Fitting a nanobody to a bacterial NlpC/P60 domain-containing protein

The surface our nanobody covered, on a bacterial NlpC/P60 domain-containing protein, was a largely hydrophobic patch where a helix met neighboring strands, bordered by more polar loops. Nothing here was measured in an experiment; all structures and binding effects were computed.

Here is the target: MGIETGANCQNFAYELLRHFGRQVPYFRSSNLWDDTEHTITVDQYQPLDLLLFSPTHNAWGAHVAVHVGNDRAIHLSRRVGLAAVWPLAQFAEYPQYRVLLGGKRALFTNSDRSF

And here is the starting nanobody: EVQLVESGGGVVQPGGSLRLSCAASGFTFSDYAMHWVRQAPGKGPEWVSSIAAKINIALYADSVKGRFTISRDNSKNTLYLQMNSLRPEDTALYYCARTNLGGRASGPGGFSYDYSSQGTLVTVSS

Folding the sequences together gives this model.
Amino acid sequence: MGIETGANCQNFAYELLRHFGRQVPYFRSSNLWDDTEHTITVDQYQPLDLLLFSPTHNAWGAHVAVHVGNDRAIHLSRRVGLAAVWPLAQFAEYPQYRVLLGGKRALFTNSDRSF
Amino acid sequence: EVQLVESGGGVVQPGGSLRLSCAASGFTFSDYAMHWVRQAPGKGPEWVSSIAAKINIALYADSVKGRFTISRDNSKNTLYLQMNSLRPEDTALYYCARTNLGGRASGPGGFSYDYSSQGTLVTVSS
């Protein structure tokens, strides 16, 4: 049911992961970045890795996108009014997205949540 | 019982096209993301493409992007792979797989699969 439910970028990303059977708590972006319980930090990206973009090296308010392979990510873009797939390099064209902080890989599936 | 049965493989010349089908039964097809995986002779499994359950989002490996199109028809419980501009390196056994909602992501492409079809051979040669 509706990837579009929730409307903000990180909740869009978490809902997309759930459609592929992966579970991440509905973190704000800085909590996602700091998390070590549900995710690990990665620097070589696979499909469904969560990518954080920010105007600075600070994760507060960072934009969250989902890597879809071939150095491209899907994200909720208000510019196109819907989800959009961009090359990673395209994010750098916008001041709010200039810094790619890194990636977070979900460790758990929907049924393999907390213990 | 969950079953996935694929068809549509064959021999084709480079530049040709094939359409693979995967018929699903024994589960609510529309609730699951579905995948295509291939295995070339002497190689390990390679993830090809995935499609989400209820939203129009598809993922592709770099090697097939722009040439292959994954689709599904939930009314027919069927997954498809349209393969265009085929190359000799696309020669492989192709099988479809269902997302495992209960396992860790350890399969090809970083996905988790619980059921797969037996596979259909695609041979691209001149």

Numbering runs sequentially along each chain, without an antibody scheme. At the outset, binder Ala33, Ala52, Leu59 and Phe111 surrounded target Phe20, while the backbone of binder residues 101 to 103 hydrogen-bonded to target Thr109 and Ser111. Every replacement was made in the best binder so far, which I'll call the template.

1. We began with threonine 99 to tyrosine and phenylalanine 111 to isoleucine. Computed binding went down sharply. Thr99 had grazed target Phe20 and Gly21, and Phe111 had rested against target Phe20 and Leu48; now the binder could not be placed reliably. Crowding at 99 or lost aromatic packing at 111 could have been responsible.

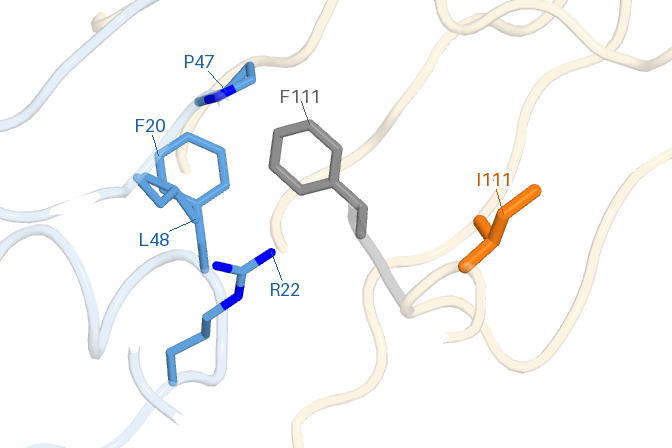
Phenylalanine 111 to isoleucine on the template's pose, with the old side chain gray, the new one orange, and target Phe20, Arg22, Pro47 and Leu48 blue. Here and below, any dashes link polar atoms that lie close in one sampled model; the text counts only contacts that most of the models share.

2. With alanine 52 to tryptophan and leucine 101 to threonine, predicted binding was greatly reduced. Ala52 had touched target Phe20, and the Leu101 backbone had bonded to target Thr109 and Ser111. No dependable complex emerged, perhaps because an indole could not fit where a methyl had been.

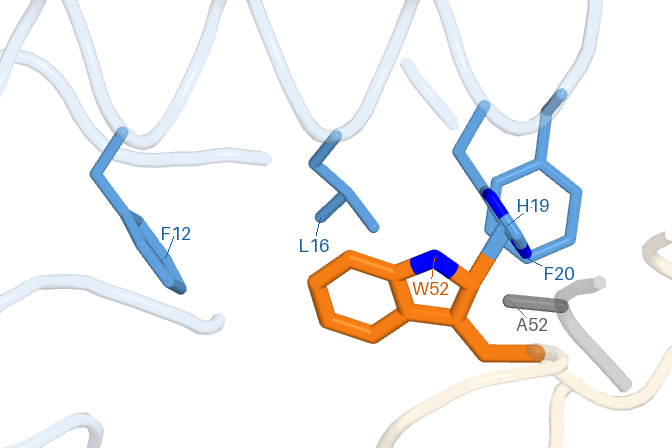
Alanine 52 to tryptophan, beside target Phe12, Leu16, His19 and Phe20.

3. Leucine 59 to aspartate, paired with glycine 102 to leucine, was computed to be highly unfavorable. Leu59 had lain against target Phe20, Leu48 and Val68, and the Gly102 backbone had bonded to target Ser111. The variant's position was uncertain, possibly from burying a charge or restricting a flexible loop.

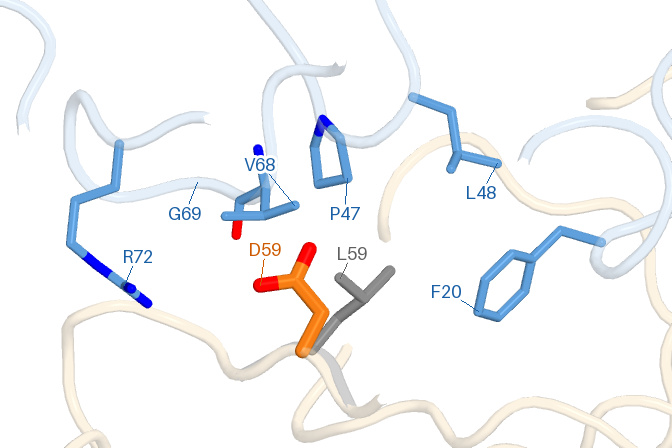
Leucine 59 to aspartate on the template's pose, near target Phe20, Leu48 and Val68.

4. Next came alanine 52 to valine and leucine 101 to glutamine, and computed binding fell steeply. Without a settled pose, neither the packing on target Phe20 nor the bonds to target Thr109 and Ser111 could be followed. Even valine may have been too large at 52, though glutamine could have contributed.

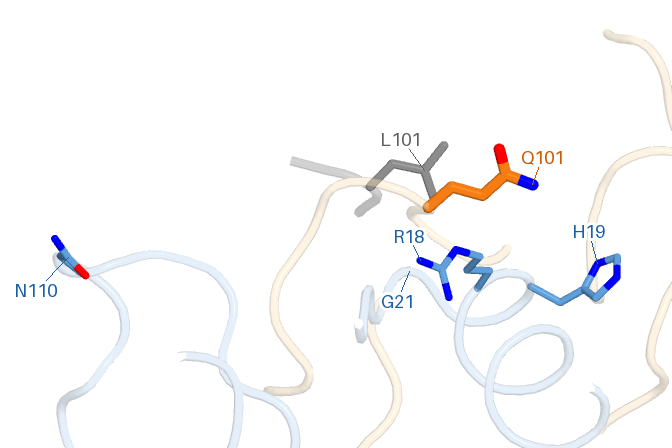
Leucine 101 to glutamine, with target Arg18, His19, Gly21 and Asn110.

5. Alanine 33 to phenylalanine with glycine 102 to glutamate left predicted binding much reduced. The original residues had met target Phe20 and Ser111, respectively, but the variant found no convincing placement. Either small residue may have occupied a space too tight for its successor.

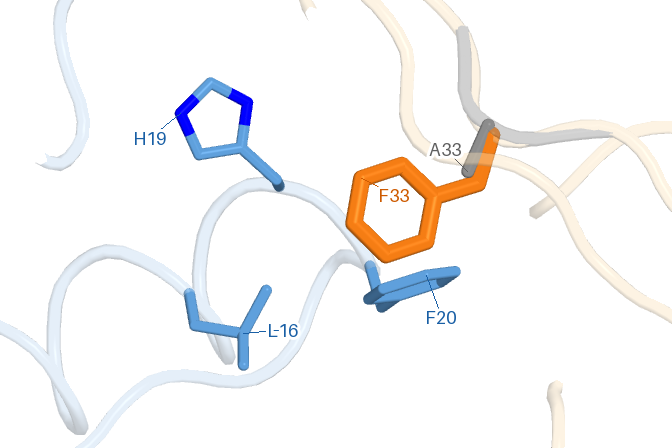
Alanine 33 to phenylalanine on the template's pose, facing target Leu16, His19 and Phe20.

6. After isoleucine 57 to tyrosine and threonine 99 to methionine, predicted binding was essentially unchanged. Position 57 kept target Ile74 and exchanged target Leu16 for Phe20 and Val68, while Met99 reached target Phe20 and Gly21 more fully. Other binder residues gained contacts with target His19 and Phe20, yet the added contact brought no computed advantage, and the template stayed.

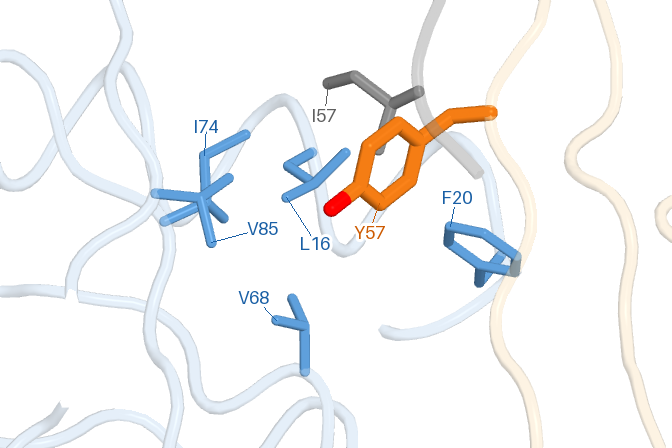
Isoleucine 57 to tyrosine, among target Leu16, Phe20, Val68 and Ile74.

7. Isoleucine 55 to glutamine and leucine 59 to tyrosine sent computed binding far down. Ile55 had leaned on target His19, and Leu59 on the hydrophobic patch. The new arrangement was unresolved; added polarity, or bulk at 59, may have spoiled the fit.

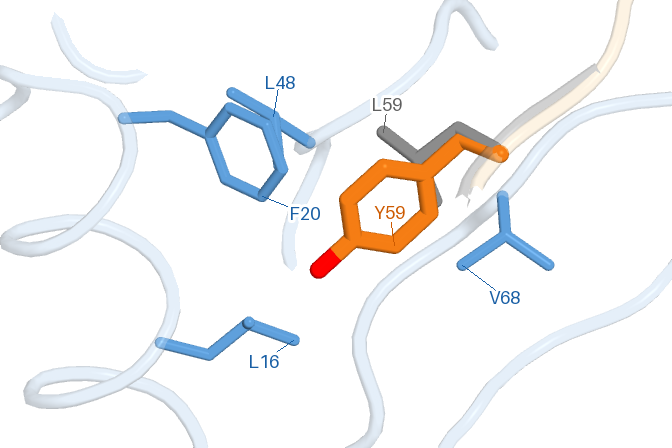
Leucine 59 to tyrosine on the template's pose, with target Leu16, Phe20, Leu48 and Val68.

8. Aspartate 31 to asparagine left predicted binding about the same. Neither residue touched the target consistently, which probably explained why removing the charge mattered little.

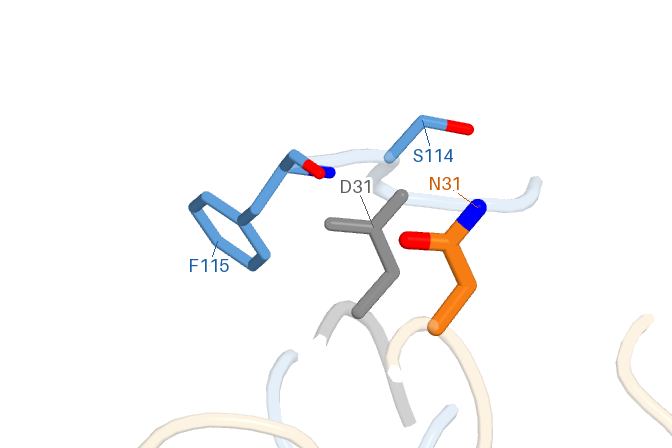
Aspartate 31 to asparagine, with target Ser114 and Phe115.

9. Phenylalanine 111 to tryptophan was computed to be roughly neutral. Both side chains packed against target Phe20 and Leu48, so the larger aromatic apparently did the same job. It was not kept.

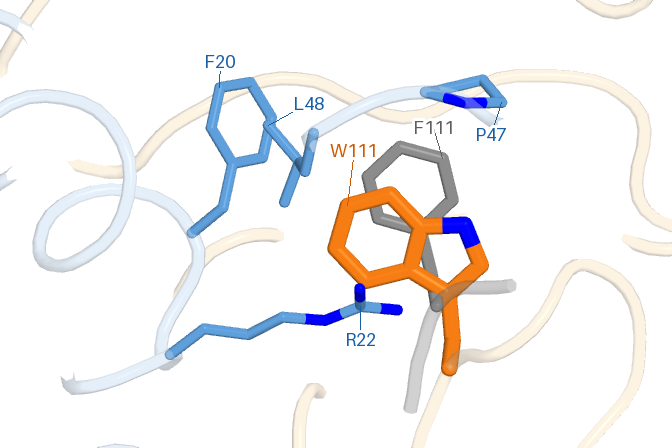
Phenylalanine 111 to tryptophan, beside target Phe20, Arg22, Pro47 and Leu48.

10. Isoleucine 57 to tryptophan reduced predicted binding severely. Packing against target Leu16 and Ile74 gave way to an ill-defined complex. Since tyrosine had been tolerated here alongside Met99, the likely difficulty was the size or shape of the double ring.

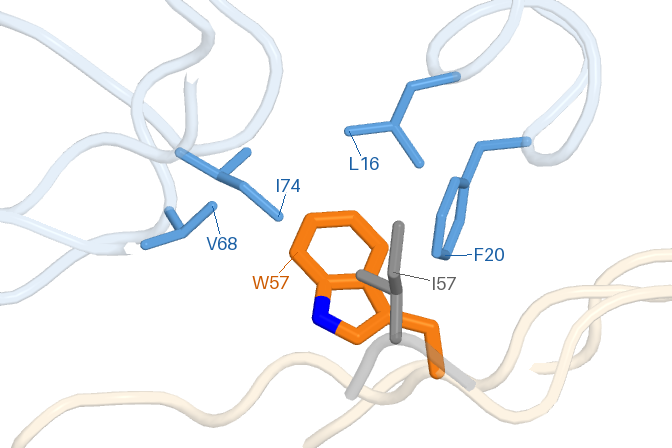
Isoleucine 57 to tryptophan, with target Leu16, Phe20, Val68 and Ile74.

11. With leucine 101 to threonine alone, computed binding held about level. Threonine still bonded to target Thr109 and Ser111 through its backbone, as leucine had. This pointed to Trp52 as the main problem in variant 2.

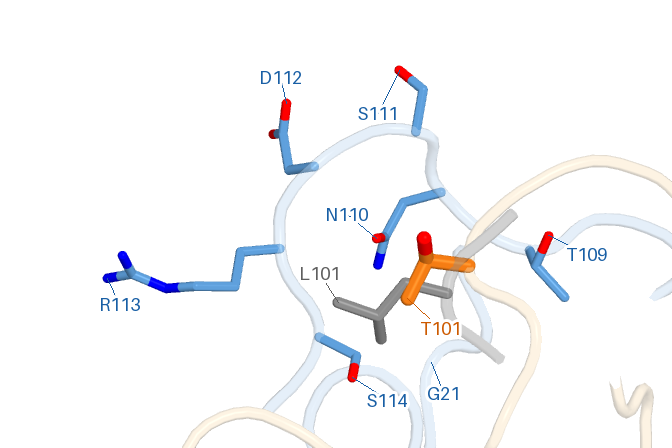
Leucine 101 to threonine, alongside target Gly21 and Thr109 through Ser114.

12. Serine 50 to phenylalanine plus asparagine 100 to histidine was computed to be strongly unfavorable. Ser50 had only brushed target Phe20, and Asn100 target Thr109, yet the variant had no trustworthy pose. Light contact apparently did not guarantee room for a ring, though either position could have been at fault.

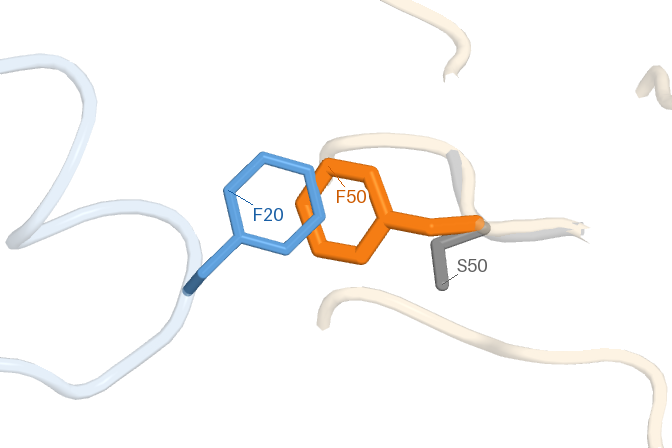
Serine 50 to phenylalanine on the template's pose, next to target Phe20.

13. On changing leucine 59 to serine, we saw computed binding drop a long way. Leucine had spanned target Phe20, Leu48 and Val68; with serine, the binder's placement became doubtful. Together with the aspartate and tyrosine variants, this suggested a need for a medium-sized, nonpolar side chain.

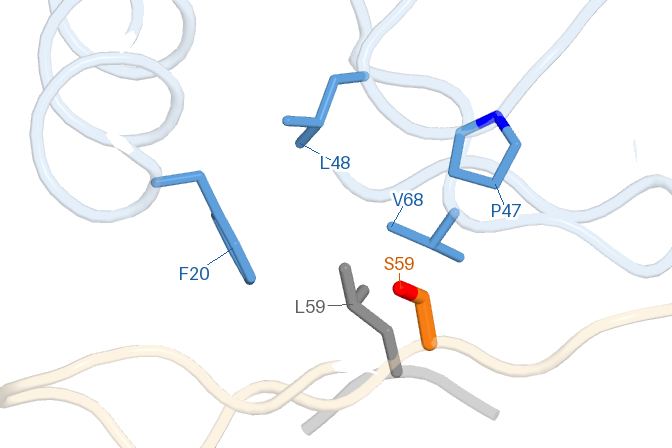
Leucine 59 to serine, with target Phe20, Pro47, Leu48 and Val68.

14. With lysine 54 to arginine and leucine 101 to phenylalanine, predicted binding was improved. Lys54 had scarcely reached target His19, whereas Arg54 lay against target Phe115, as suits a flat, cationic group beside an aromatic ring. Position 101 traded its backbone bonds for packing along target Asn110, Asp112 and Arg113. Binder Tyr32, Ser50 and Ala52 also gained contact with target Arg113, Phe20 and His19, respectively. Broader coverage plausibly helped, though neither replacement could be credited alone. Both entered the template.

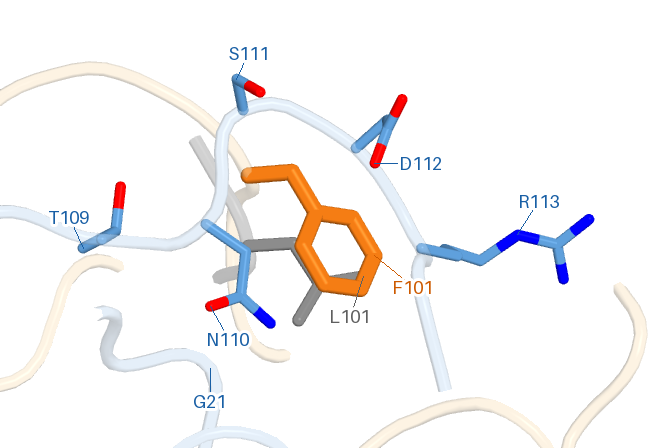
Leucine 101 to phenylalanine, alongside target Gly21 and Thr109 through Arg113.

15. Serine 30 to asparagine came with glycine 103 to threonine, and computed binding went up. Position 30 had no lasting target contact before or after, and Thr103 kept glycine's backbone hydrogen bonds to target Thr109. The contacts did not explain the gain. Both replacements were carried forward.

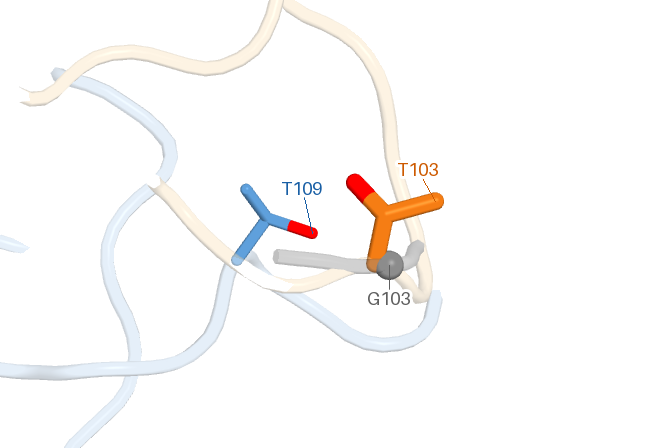
Glycine 103 to threonine, beside target Thr109.

16. Alanine 105 to leucine was computed to be favorable. The backbone hydrogen bond to target Leu107 remained, and the longer side chain settled against target Arg22, Ala106, Leu107, Phe108 and Thr109. Leucine probably covered surface that alanine could not reach, and this variant became the template.

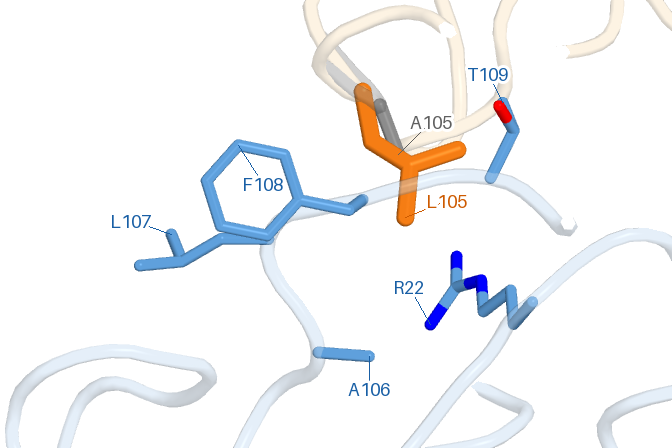
Alanine 105 to leucine, among target Arg22 and Ala106 through Thr109.

17. Isoleucine 51 to leucine with alanine 52 to tyrosine greatly reduced predicted binding. Ile51 had merely skimmed target Phe20, while Ala52 had nestled against target His19 and Phe20. No reliable pose remained, consistent again with crowding at 52, and the template was retained.

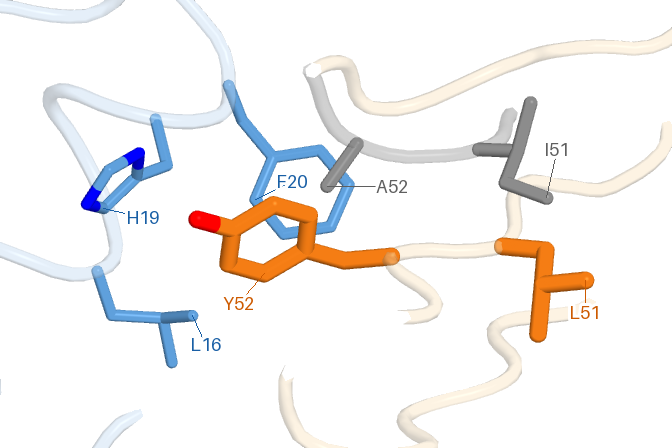
Isoleucine 51 to leucine and alanine 52 to tyrosine, with target Leu16, His19 and Phe20.

The best design was variant 16, carrying Asn30, Arg54, Phe101, Thr103 and Leu105. Its predicted binding was greatly improved over the start, and its interface was modelled with confidence.

Its sequence was: EVQLVESGGGVVQPGGSLRLSCAASGFTFNDYAMHWVRQAPGKGPEWVSSIAARINIALYADSVKGRFTISRDNSKNTLYLQMNSLRPEDTALYYCARTNFGTRLSGPGGFSYDYSSQGTLVTVSS

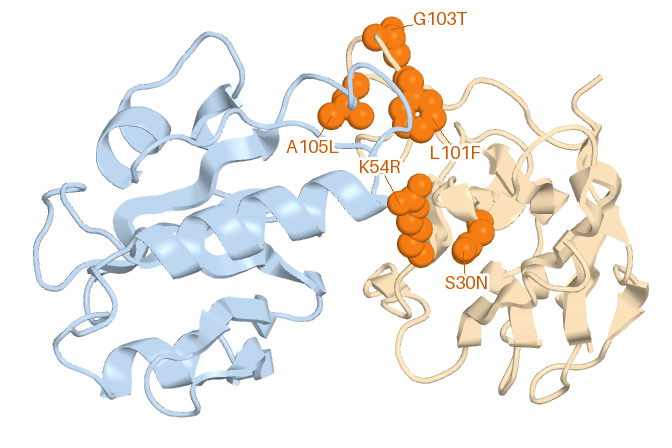
The whole final complex, with the target pale blue, the binder pale orange, and side chains that differ from the start as orange spheres.

So what did this target want? At the center, the predictions favored a close fit around target Phe20: small binder residues at 33, 50 and 52, leucine at 59 across the hydrophobic patch, and an aromatic at 111 against target Leu48. At the edge, they favored backbone hydrogen bonds from binder residues 102, 103 and 105 to the target stretch from Leu107 to Asn110. Packing was best extended there, with a hydrophobic leucine at 105 and the pair Arg54 and Phe101 reaching the target's tail.

The predictions argued most directly against serine at binder position 59 and tryptophan at 57. They also cautioned against enlarging 33, 50 or 52, although those replacements always came with another. The favored approach was to preserve the snug center and add contact around its rim.